Antibody substitutions against a Bacillus helix-turn-helix regulator

The target was a helix-turn-helix transcriptional regulator from Bacillus velezensis: MSSRLFAQKYPLAYNCNEVIEMKITVKPRLGALLSQLGWSQSELSRRSGVTQSAISRFDNSERHYDWHVASIMKATGVKYEELFEVKEVTEEDAE

The starting binder was an antibody Fv, numbered sequentially along each chain: VH: EVQLVESGGGLVQPGKSLKLSCEASGFTVGNYLMHWVRQAPGRGLESVAYILGALGTKKYADAVKGRFTVSRDNAKNLLFLQMNILKSEDTAMYYCARIQNRVSYWGQGTMVTVSS VL: DIQMTQSPSSLPASLGDRVTINCQASQDIGNHLNWYQQKPGKAPKLLIYYANKLKDGVPSRFSGSGSGRDSSFTISSLESEDIGSYYCQQLEEPLITFGPGTKLEIK

The two are predicted to dock like this:
Amino acid sequence: MSSRLFAQKYPLAYNCNEVIEMKITVKPRLGALLSQLGWSQSELSRRSGVTQSAISRFDNSERHYDWHVASIMKATGVKYEELFEVKEVTEEDAE
Amino acid sequence: EVQLVESGGGLVQPGKSLKLSCEASGFTVGNYLMHWVRQAPGRGLESVAYILGALGTKKYADAVKGRFTVSRDNAKNLLFLQMNILKSEDTAMYYCARIQNRVSYWGQGTMVTVSS
Amino acid sequence: DIQMTQSPSSLPASLGDRVTINCQASQDIGNHLNWYQQKPGKAPKLLIYYANKLKDGVPSRFSGSGSGRDSSFTISSLESEDIGSYYCQQLEEPLITFGPGTKLEIK
Repeated sequence: MSSRLFAQKYPLAYNCNEVIEMKITVKPRLGALLSQLGWSQSELSRRSGVTQSAISRFDNSERHYDWHVASIMKATGVKYEELFEVKEVTEEDAE
Repeated sequence: EVQLVESGGGLVQPGKSLKLSCEASGFTVGNYLMHWVRQAPGRGLESVAYILGALGTKKYADAVKGRFTVSRDNAKNLLFLQMNILKSEDTAMYYCARIQNRVSYWGQGTMVTVSS
Repeated sequence: DIQMTQSPSSLPASLGDRVTINCQASQDIGNHLNWYQQKPGKAPKLLIYYANKLKDGVPSRFSGSGSGRDSSFTISSLESEDIGSYYCQQLEEPLITFGPGTKLEIK
């Protein structure tokens, strides 16, 4: 499992005899964002107040504290969708 | 080798529009924070706009908000600046730049002259 | 926006002089400050990053100091090739801003 996706399922109920599962996948993108900004992890730590160890683990974690996310968004000036890649997928689309 | 080449400058009348292009080589524009910076003749450097991230988060200097739009085409490795409702104070050399803490890459600029 | 100021705006100096240019930010920017040299008709060239780190290939007579709101740039012994304009630039915010510039001229 080389990447962490945070998935949430929404059933599509357009057929009573068949439920096509729709799920929301979420992939953290902090490393890519830091590379685009040209910031080190320690530099984000100083700007955001989030520990460097939490930043180091951010892209490989399935869980993030709300205040970590909010602080990183404030420090970088980006919206949630820049920090997290959010996709709606069905099982057919996910193949 | 990183290179940036601006184009699309010229002489335009006030109130008209102009679209600038920046062709990048040696890197993918979508992977970096990219800037437009301008310099009026005999004057200092002024940041105009930037574009950042996968969604292309955009920010503008107050002087150009509502009139200018930054955009990019990642497949063609192009950065754009659409300039609408041009004013004489928009007359400047326009640079495309990738500016980071330790490195700074600039094109040679394209001149925009807004005059009657 | 973070506003940047610079002094002096124009600096006539003699060869061999020690030259100092000051830069002030409207808020604390830590060490997120660059210094550029610009020759007429050319794009700016990065000299100093992180307020006091010399970019590779830049002569050691150039230096920077300061942090927070106040920074300075020094040429220890002015050479004729140092003529040009000098700009400080903050990188604390992604919307970068520049000082108004200092035009360095040989007397």

The site spanned helices and adjoining loops. VH met target Gln36, Glu82 and the hydrophobic Leu33, Leu37 and Val78, while VL faced the charged Glu43 and Arg47. All structures and effects on binding here were model predictions, untested by experiment. Each mutant was compared with the template, the best design up to that point.

Changing VH glycine 53 to glutamate gave a mutant far inferior by the score. This CDR-H2 glycine had hydrogen-bonded through its backbone to target Gln36, and the mutant could not be placed reliably. A charged side chain probably fitted poorly at such close quarters.

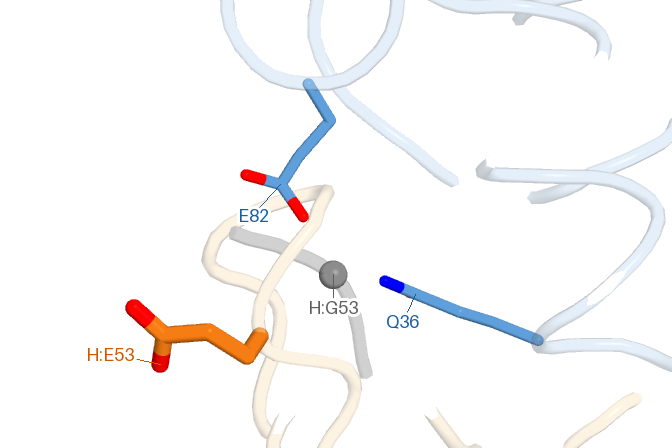
VH glycine 53 to glutamate, overlaid on the template's pose near target Gln36 and Glu82, with the old side chain gray, the new orange and the target blue. Dashes in these pictures mark polar contacts in a single prediction; the discussion ignores those that don't recur across predictions.

VH alanine 54 to phenylalanine was superior by the score and became the template. The backbone hydrogen bond to target Glu82 remained, and the ring added packing against target Arg29 and Ala32. Covering this extra nonpolar surface may have helped.

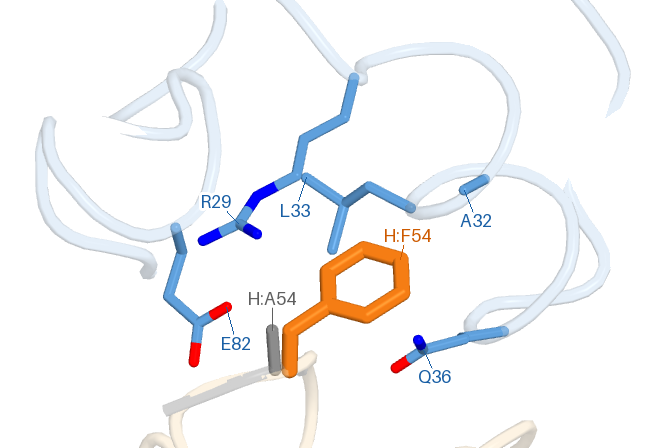
VH alanine 54 to phenylalanine, with target Arg29, Ala32 and Glu82.

With VH leucine 33 to glutamate, the mutant scored as greatly inferior. The CDR-H1 leucine had shared a backbone-to-backbone hydrogen bond with target Gln36; afterwards no dependable pose emerged. Glutamate has the same backbone groups, so the likely problem was charge in a sheltered spot.

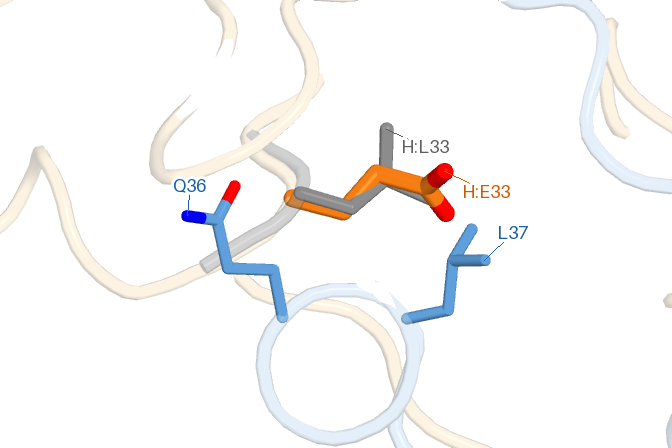
VH leucine 33 to glutamate, overlaid on the template's pose beside target Gln36 and Leu37.

The score rated VL glycine 30 to tyrosine superior, and it joined the template. Where the CDR-L1 glycine had made no lasting contact, tyrosine packed against target Arg46 and hydrogen-bonded to it, as suits an aromatic ring with a hydroxyl. Elsewhere, VH Thr57 replaced VH Leu52 against target Val78, VL His32 and Leu91 each lost a hydrogen bond, and VL Glu92 came near the like-charged target Glu43.

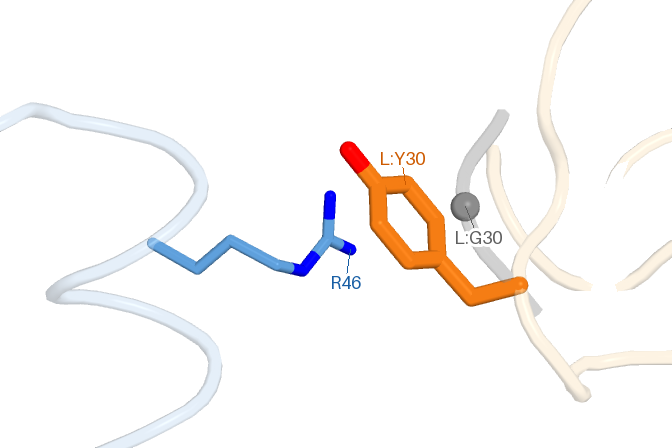
VL glycine 30 to tyrosine, with target Arg46.

A mutant combining VH phenylalanine 54 to tyrosine and VH leucine 55 to threonine was inferior by the score. Tyrosine kept the ring's contacts with target Arg29 and Glu82. Threonine gained a hydrogen bond to Glu82 but lost leucine's packing on target Glu81. That trade may have been unfavorable, though the two substitutions were not separated.

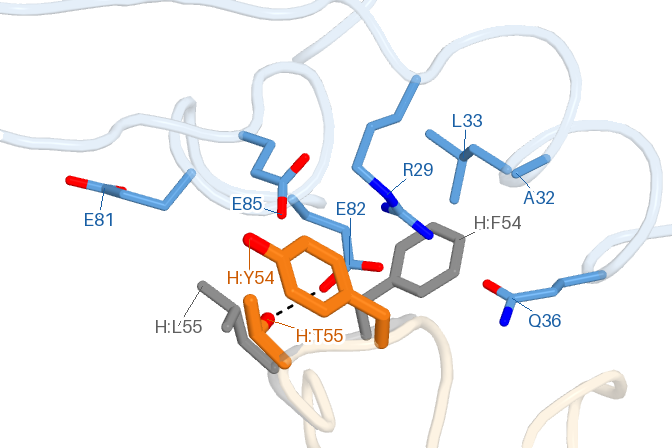
VH phenylalanine 54 to tyrosine and leucine 55 to threonine, with target Arg29, Glu81 and Glu82.

Together, VH tyrosine 32 to tryptophan and VH glycine 53 to leucine were inferior by a wide margin. Tryptophan, like tyrosine, only grazed the target. Leucine kept the backbone bond to target Gln36 and packed on target Ala32, Leu33 and Gln36, but VH Leu33 lost its own bond to Gln36, and VH Thr57 left target Val78. Added bulk at either position may have displaced these neighbors.

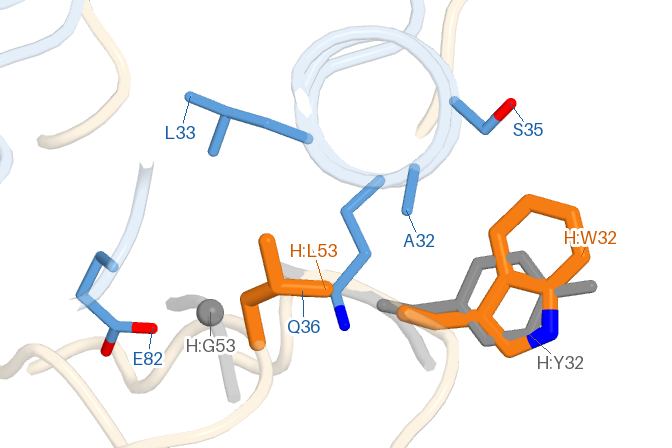
VH tyrosine 32 to tryptophan and glycine 53 to leucine, with target Ala32, Leu33, Ser35 and Gln36.

VH leucine 55 to glutamate with VL proline 94 to aspartate scored as markedly inferior. The leucine had rested on target Glu81 and Glu82, and the CDR-L3 proline on target Leu37 and Trp39. The mutant's placement was uncertain. One new acid would have faced other acids and the second a hydrophobic patch, so either could have been responsible.

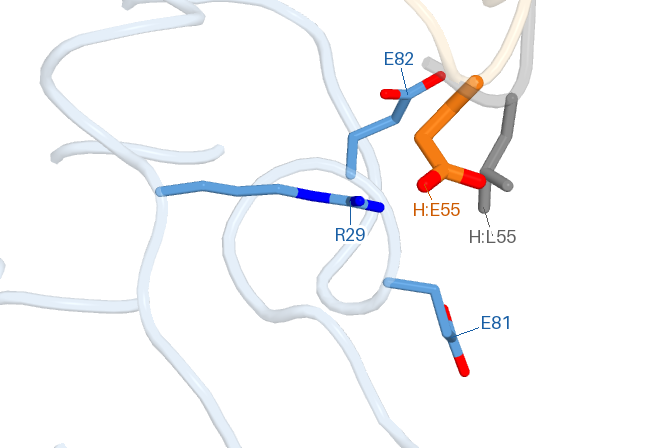
VH leucine 55 to glutamate, overlaid on the template's pose near target Arg29, Glu81 and Glu82.

VH tyrosine 32 to phenylalanine was about equal to the template by the score and was not adopted. Both rings merely brushed target Gln36, suggesting that the hydroxyl contributed little.

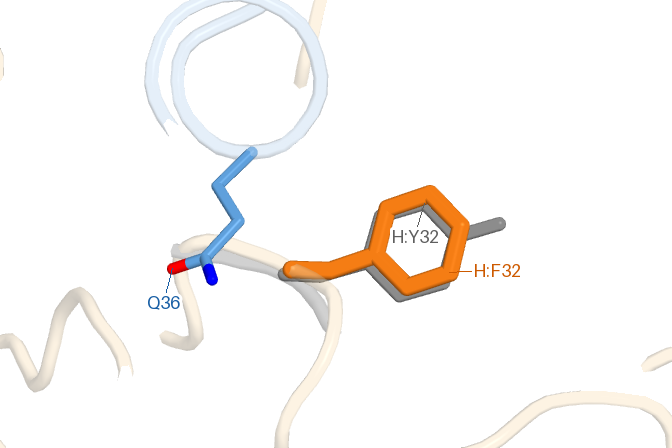
VH tyrosine 32 to phenylalanine, with target Gln36.

Reverting VH phenylalanine 54 to alanine left the score essentially unchanged, and phenylalanine stayed. Packing on target Arg29 disappeared while the backbone bond to target Glu82 survived. The ring's earlier advantage therefore seemed modest or dependent on context, since the template now carried VL Tyr30.

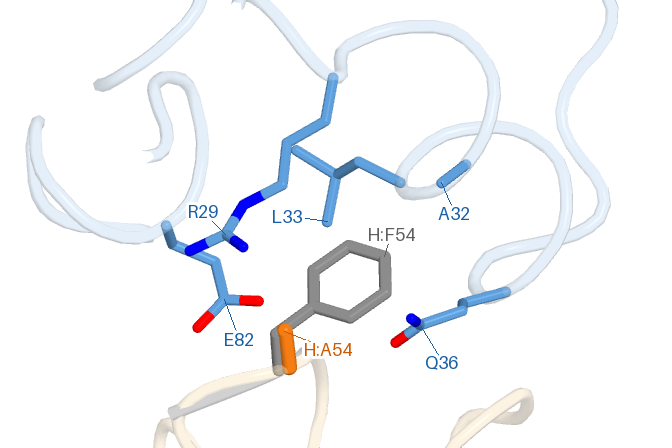
VH phenylalanine 54 to alanine, with target Arg29, Ala32 and Glu82.

VH glutamine 100 to histidine scored level with the template, which was retained. In CDR-H3, glutamine had hydrogen-bonded to the backbone of target Ser35. Histidine did likewise, and also bonded to and packed against target Gly38. These extra contacts brought no evident gain.

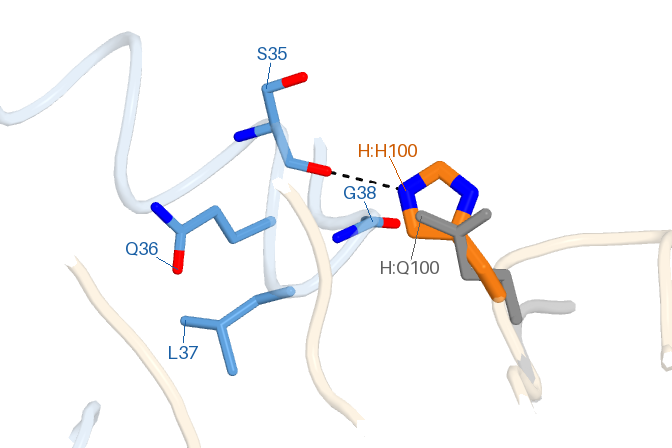
VH glutamine 100 to histidine, with target Ser35 and Gly38.

The charge reversal VL glutamate 92 to lysine was inferior by the score. Glutamate had formed salt bridges with target Arg46 and Arg47, whereas lysine kept only the backbone bond to Arg47. VL Tyr30 also lost its hydrogen bond to Arg46. Pairing with the arginines apparently mattered more than relieving repulsion from target Glu43 or regaining a few neighboring contacts.

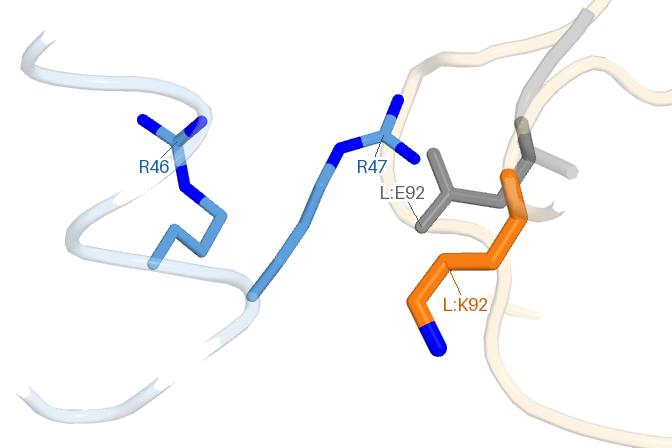
VL glutamate 92 to lysine, with target Arg46 and Arg47.

Substituting VH threonine 57 to proline yielded an inferior score. Threonine had packed on target Val78; proline lay against target Glu82 instead, and the binder's pose moved. Proline restricts the backbone and lacks an amide hydrogen, which may have reshaped CDR-H2.

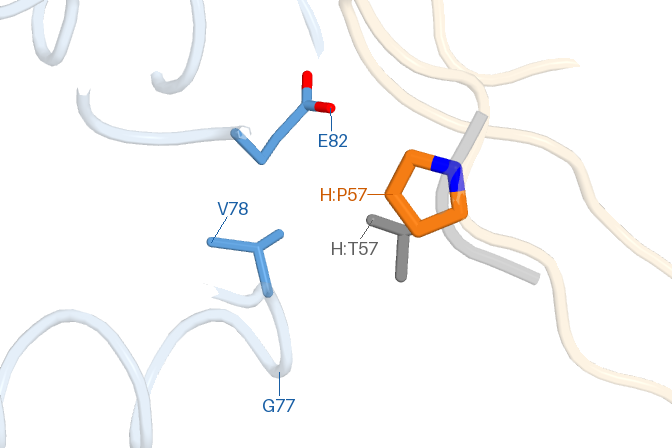
VH threonine 57 to proline, with target Val78 and Glu82.

By the score, VH tyrosine 32 to leucine was inferior. Its own contact with target Gln36 stayed marginal, and VH Asn31 now packed there, but VH Gly53 lost its bond to Gln36 and VH Thr57 its contact with target Val78. Since phenylalanine had been tolerated, a ring of that size perhaps supported the surrounding loops.

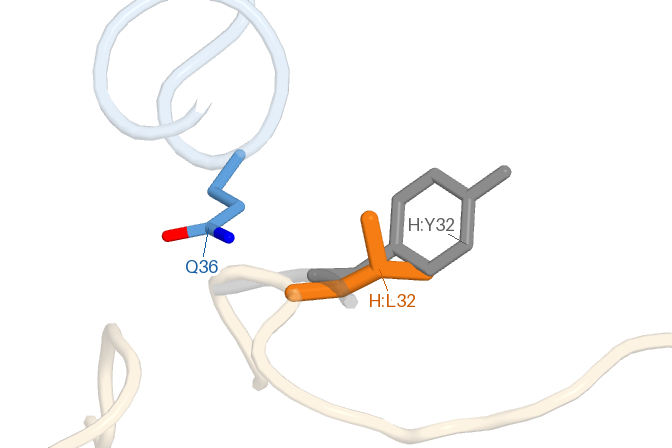
VH tyrosine 32 to leucine, with target Gln36.

Pairing VH tyrosine 32 to histidine with VL tyrosine 30 to serine produced a mutant inferior by the score. Histidine stayed at the fringe of target Gln36, while the short serine lost both the packing and the hydrogen bond with target Arg46. This agreed with the earlier gain from VL Tyr30, although histidine could have shared the cost.

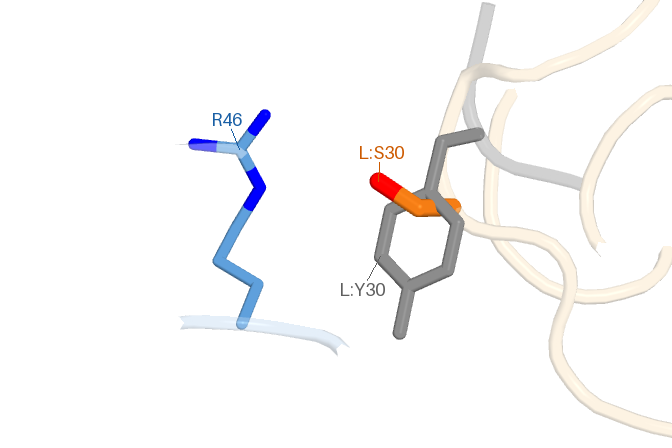
VL tyrosine 30 to serine, with target Arg46.

VH leucine 52 to isoleucine plus VL histidine 32 to glutamine was superior by the score, and both entered the template. Isoleucine kept the packing on target Leu33 and Leu37 and added Gln36. Histidine had bonded to and packed on target Glu43; glutamine, whose amide both donates and accepts hydrogen bonds, linked Glu43 and Arg47. VL Tyr50 engaged Glu43, VL Leu91 regained its backbone bond to Arg47, and VL Glu92 no longer lay close to Glu43. These changes may have outweighed losing the VL Tyr30 hydrogen bond and the VH Thr57 packing, but neither substitution could be credited alone.

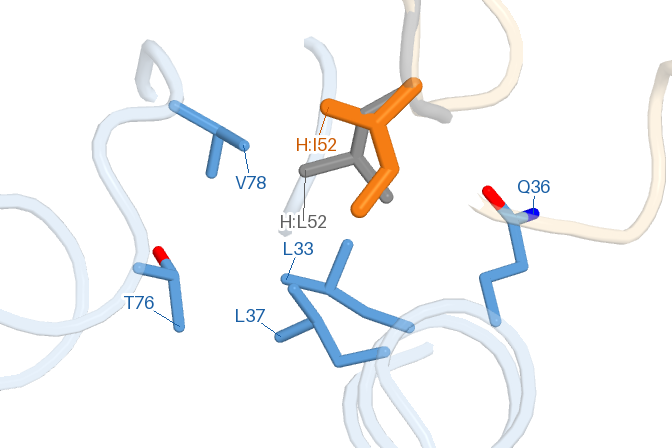
VH leucine 52 to isoleucine, with target Leu33, Gln36 and Leu37.

The mutant carrying VH asparagine 31 to glutamine and VH glycine 53 to arginine scored as far inferior. Asparagine had hardly reached target Gln36, whereas glycine had bonded to it, and no credible pose remained. Crowding by arginine would fit the other results at position 53, though glutamine was not tested separately.

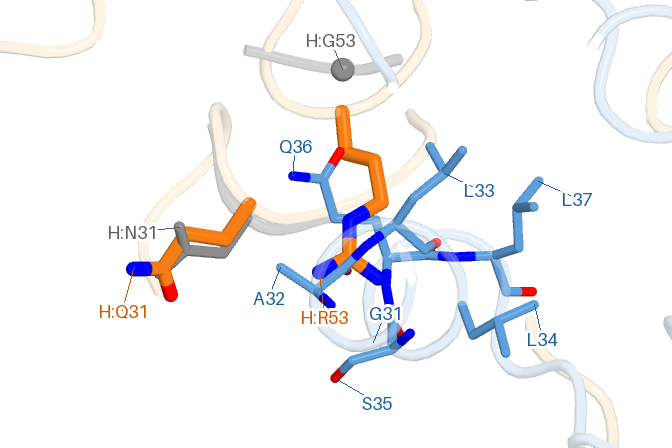
VH asparagine 31 to glutamine and glycine 53 to arginine, overlaid on the template's pose near target Ala32, Leu33 and Gln36.

VH threonine 57 to glycine proved inferior by the score. In this template, threonine held target Glu82 through both backbone and side-chain hydrogen bonds, while glycine scarcely reached it. VL Tyr50 also lost packing on target Glu43, although VL Pro94 gained some on target Leu37. Losing the hydroxyl and loosening the loop were plausible causes.

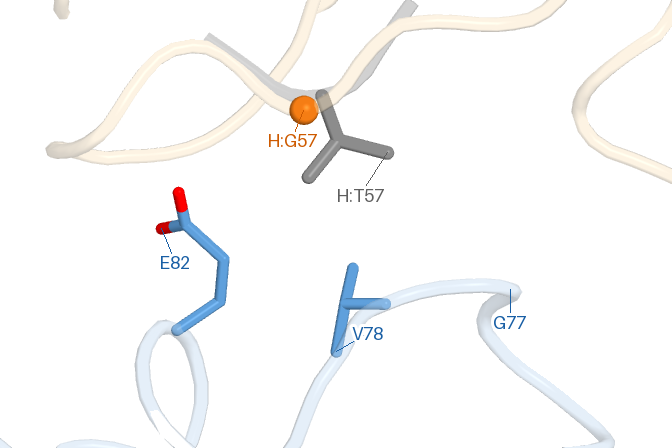
VH threonine 57 to glycine, with target Val78 and Glu82.

For VH isoleucine 52 to glycine, the score was greatly inferior. Isoleucine had packed against target Leu33, Gln36 and Leu37, and without it the model could not settle on a pose. Removing the side chain presumably left a hollow against this largely hydrophobic patch.

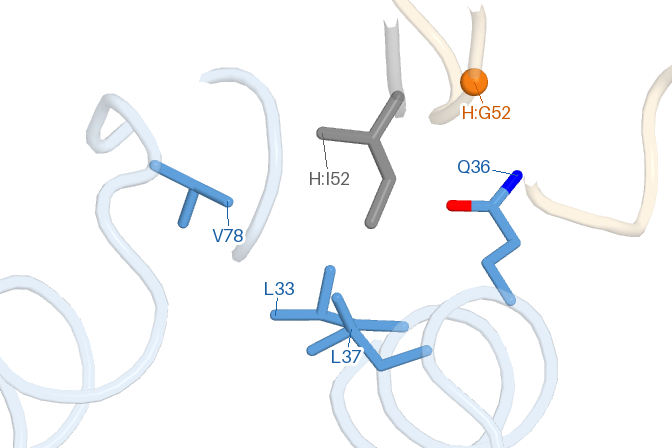
VH isoleucine 52 to glycine, with target Leu33, Gln36 and Leu37.

The best design carried VH Ile52 and Phe54 with VL Tyr30 and Gln32. It was far superior to the start by the score, with a moderately confident predicted interface: VH: EVQLVESGGGLVQPGKSLKLSCEASGFTVGNYLMHWVRQAPGRGLESVAYIIGFLGTKKYADAVKGRFTVSRDNAKNLLFLQMNILKSEDTAMYYCARIQNRVSYWGQGTMVTVSS VL: DIQMTQSPSSLPASLGDRVTINCQASQDIYNQLNWYQQKPGKAPKLLIYYANKLKDGVPSRFSGSGSGRDSSFTISSLESEDIGSYYCQQLEEPLITFGPGTKLEIK

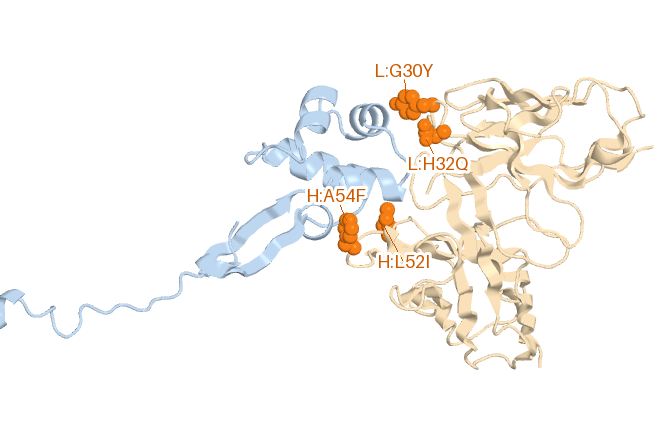
The final complex, with the target pale blue, the binder pale orange and the substituted side chains as orange spheres.

On VH, the predictions favored a branched hydrophobic residue at 52 against target Leu33 and Leu37, with Leu33 and Gly53 of the binder bonding through their backbones to target Gln36. Target Glu82 was held by the backbone of VH 54 to 57 and the hydroxyl of Thr57, with Leu55 packed alongside. Tyrosine or phenylalanine suited VH 32, while the case for phenylalanine at 54 was weaker.

On VL, the predictions favored tyrosine at 30 against target Arg46 and an acid at 92 for Arg46 and Arg47. Gln32 and Tyr50 supplied polar partners for target Glu43, and Pro94 covered target Trp39. They argued against enlarging VH Gly53, stripping the side chain from VH 52, placing proline or glycine at VH 57, introducing an acid at VH 33 or at VH 55 and VL 94 together, and facing the target's arginines with a positive charge.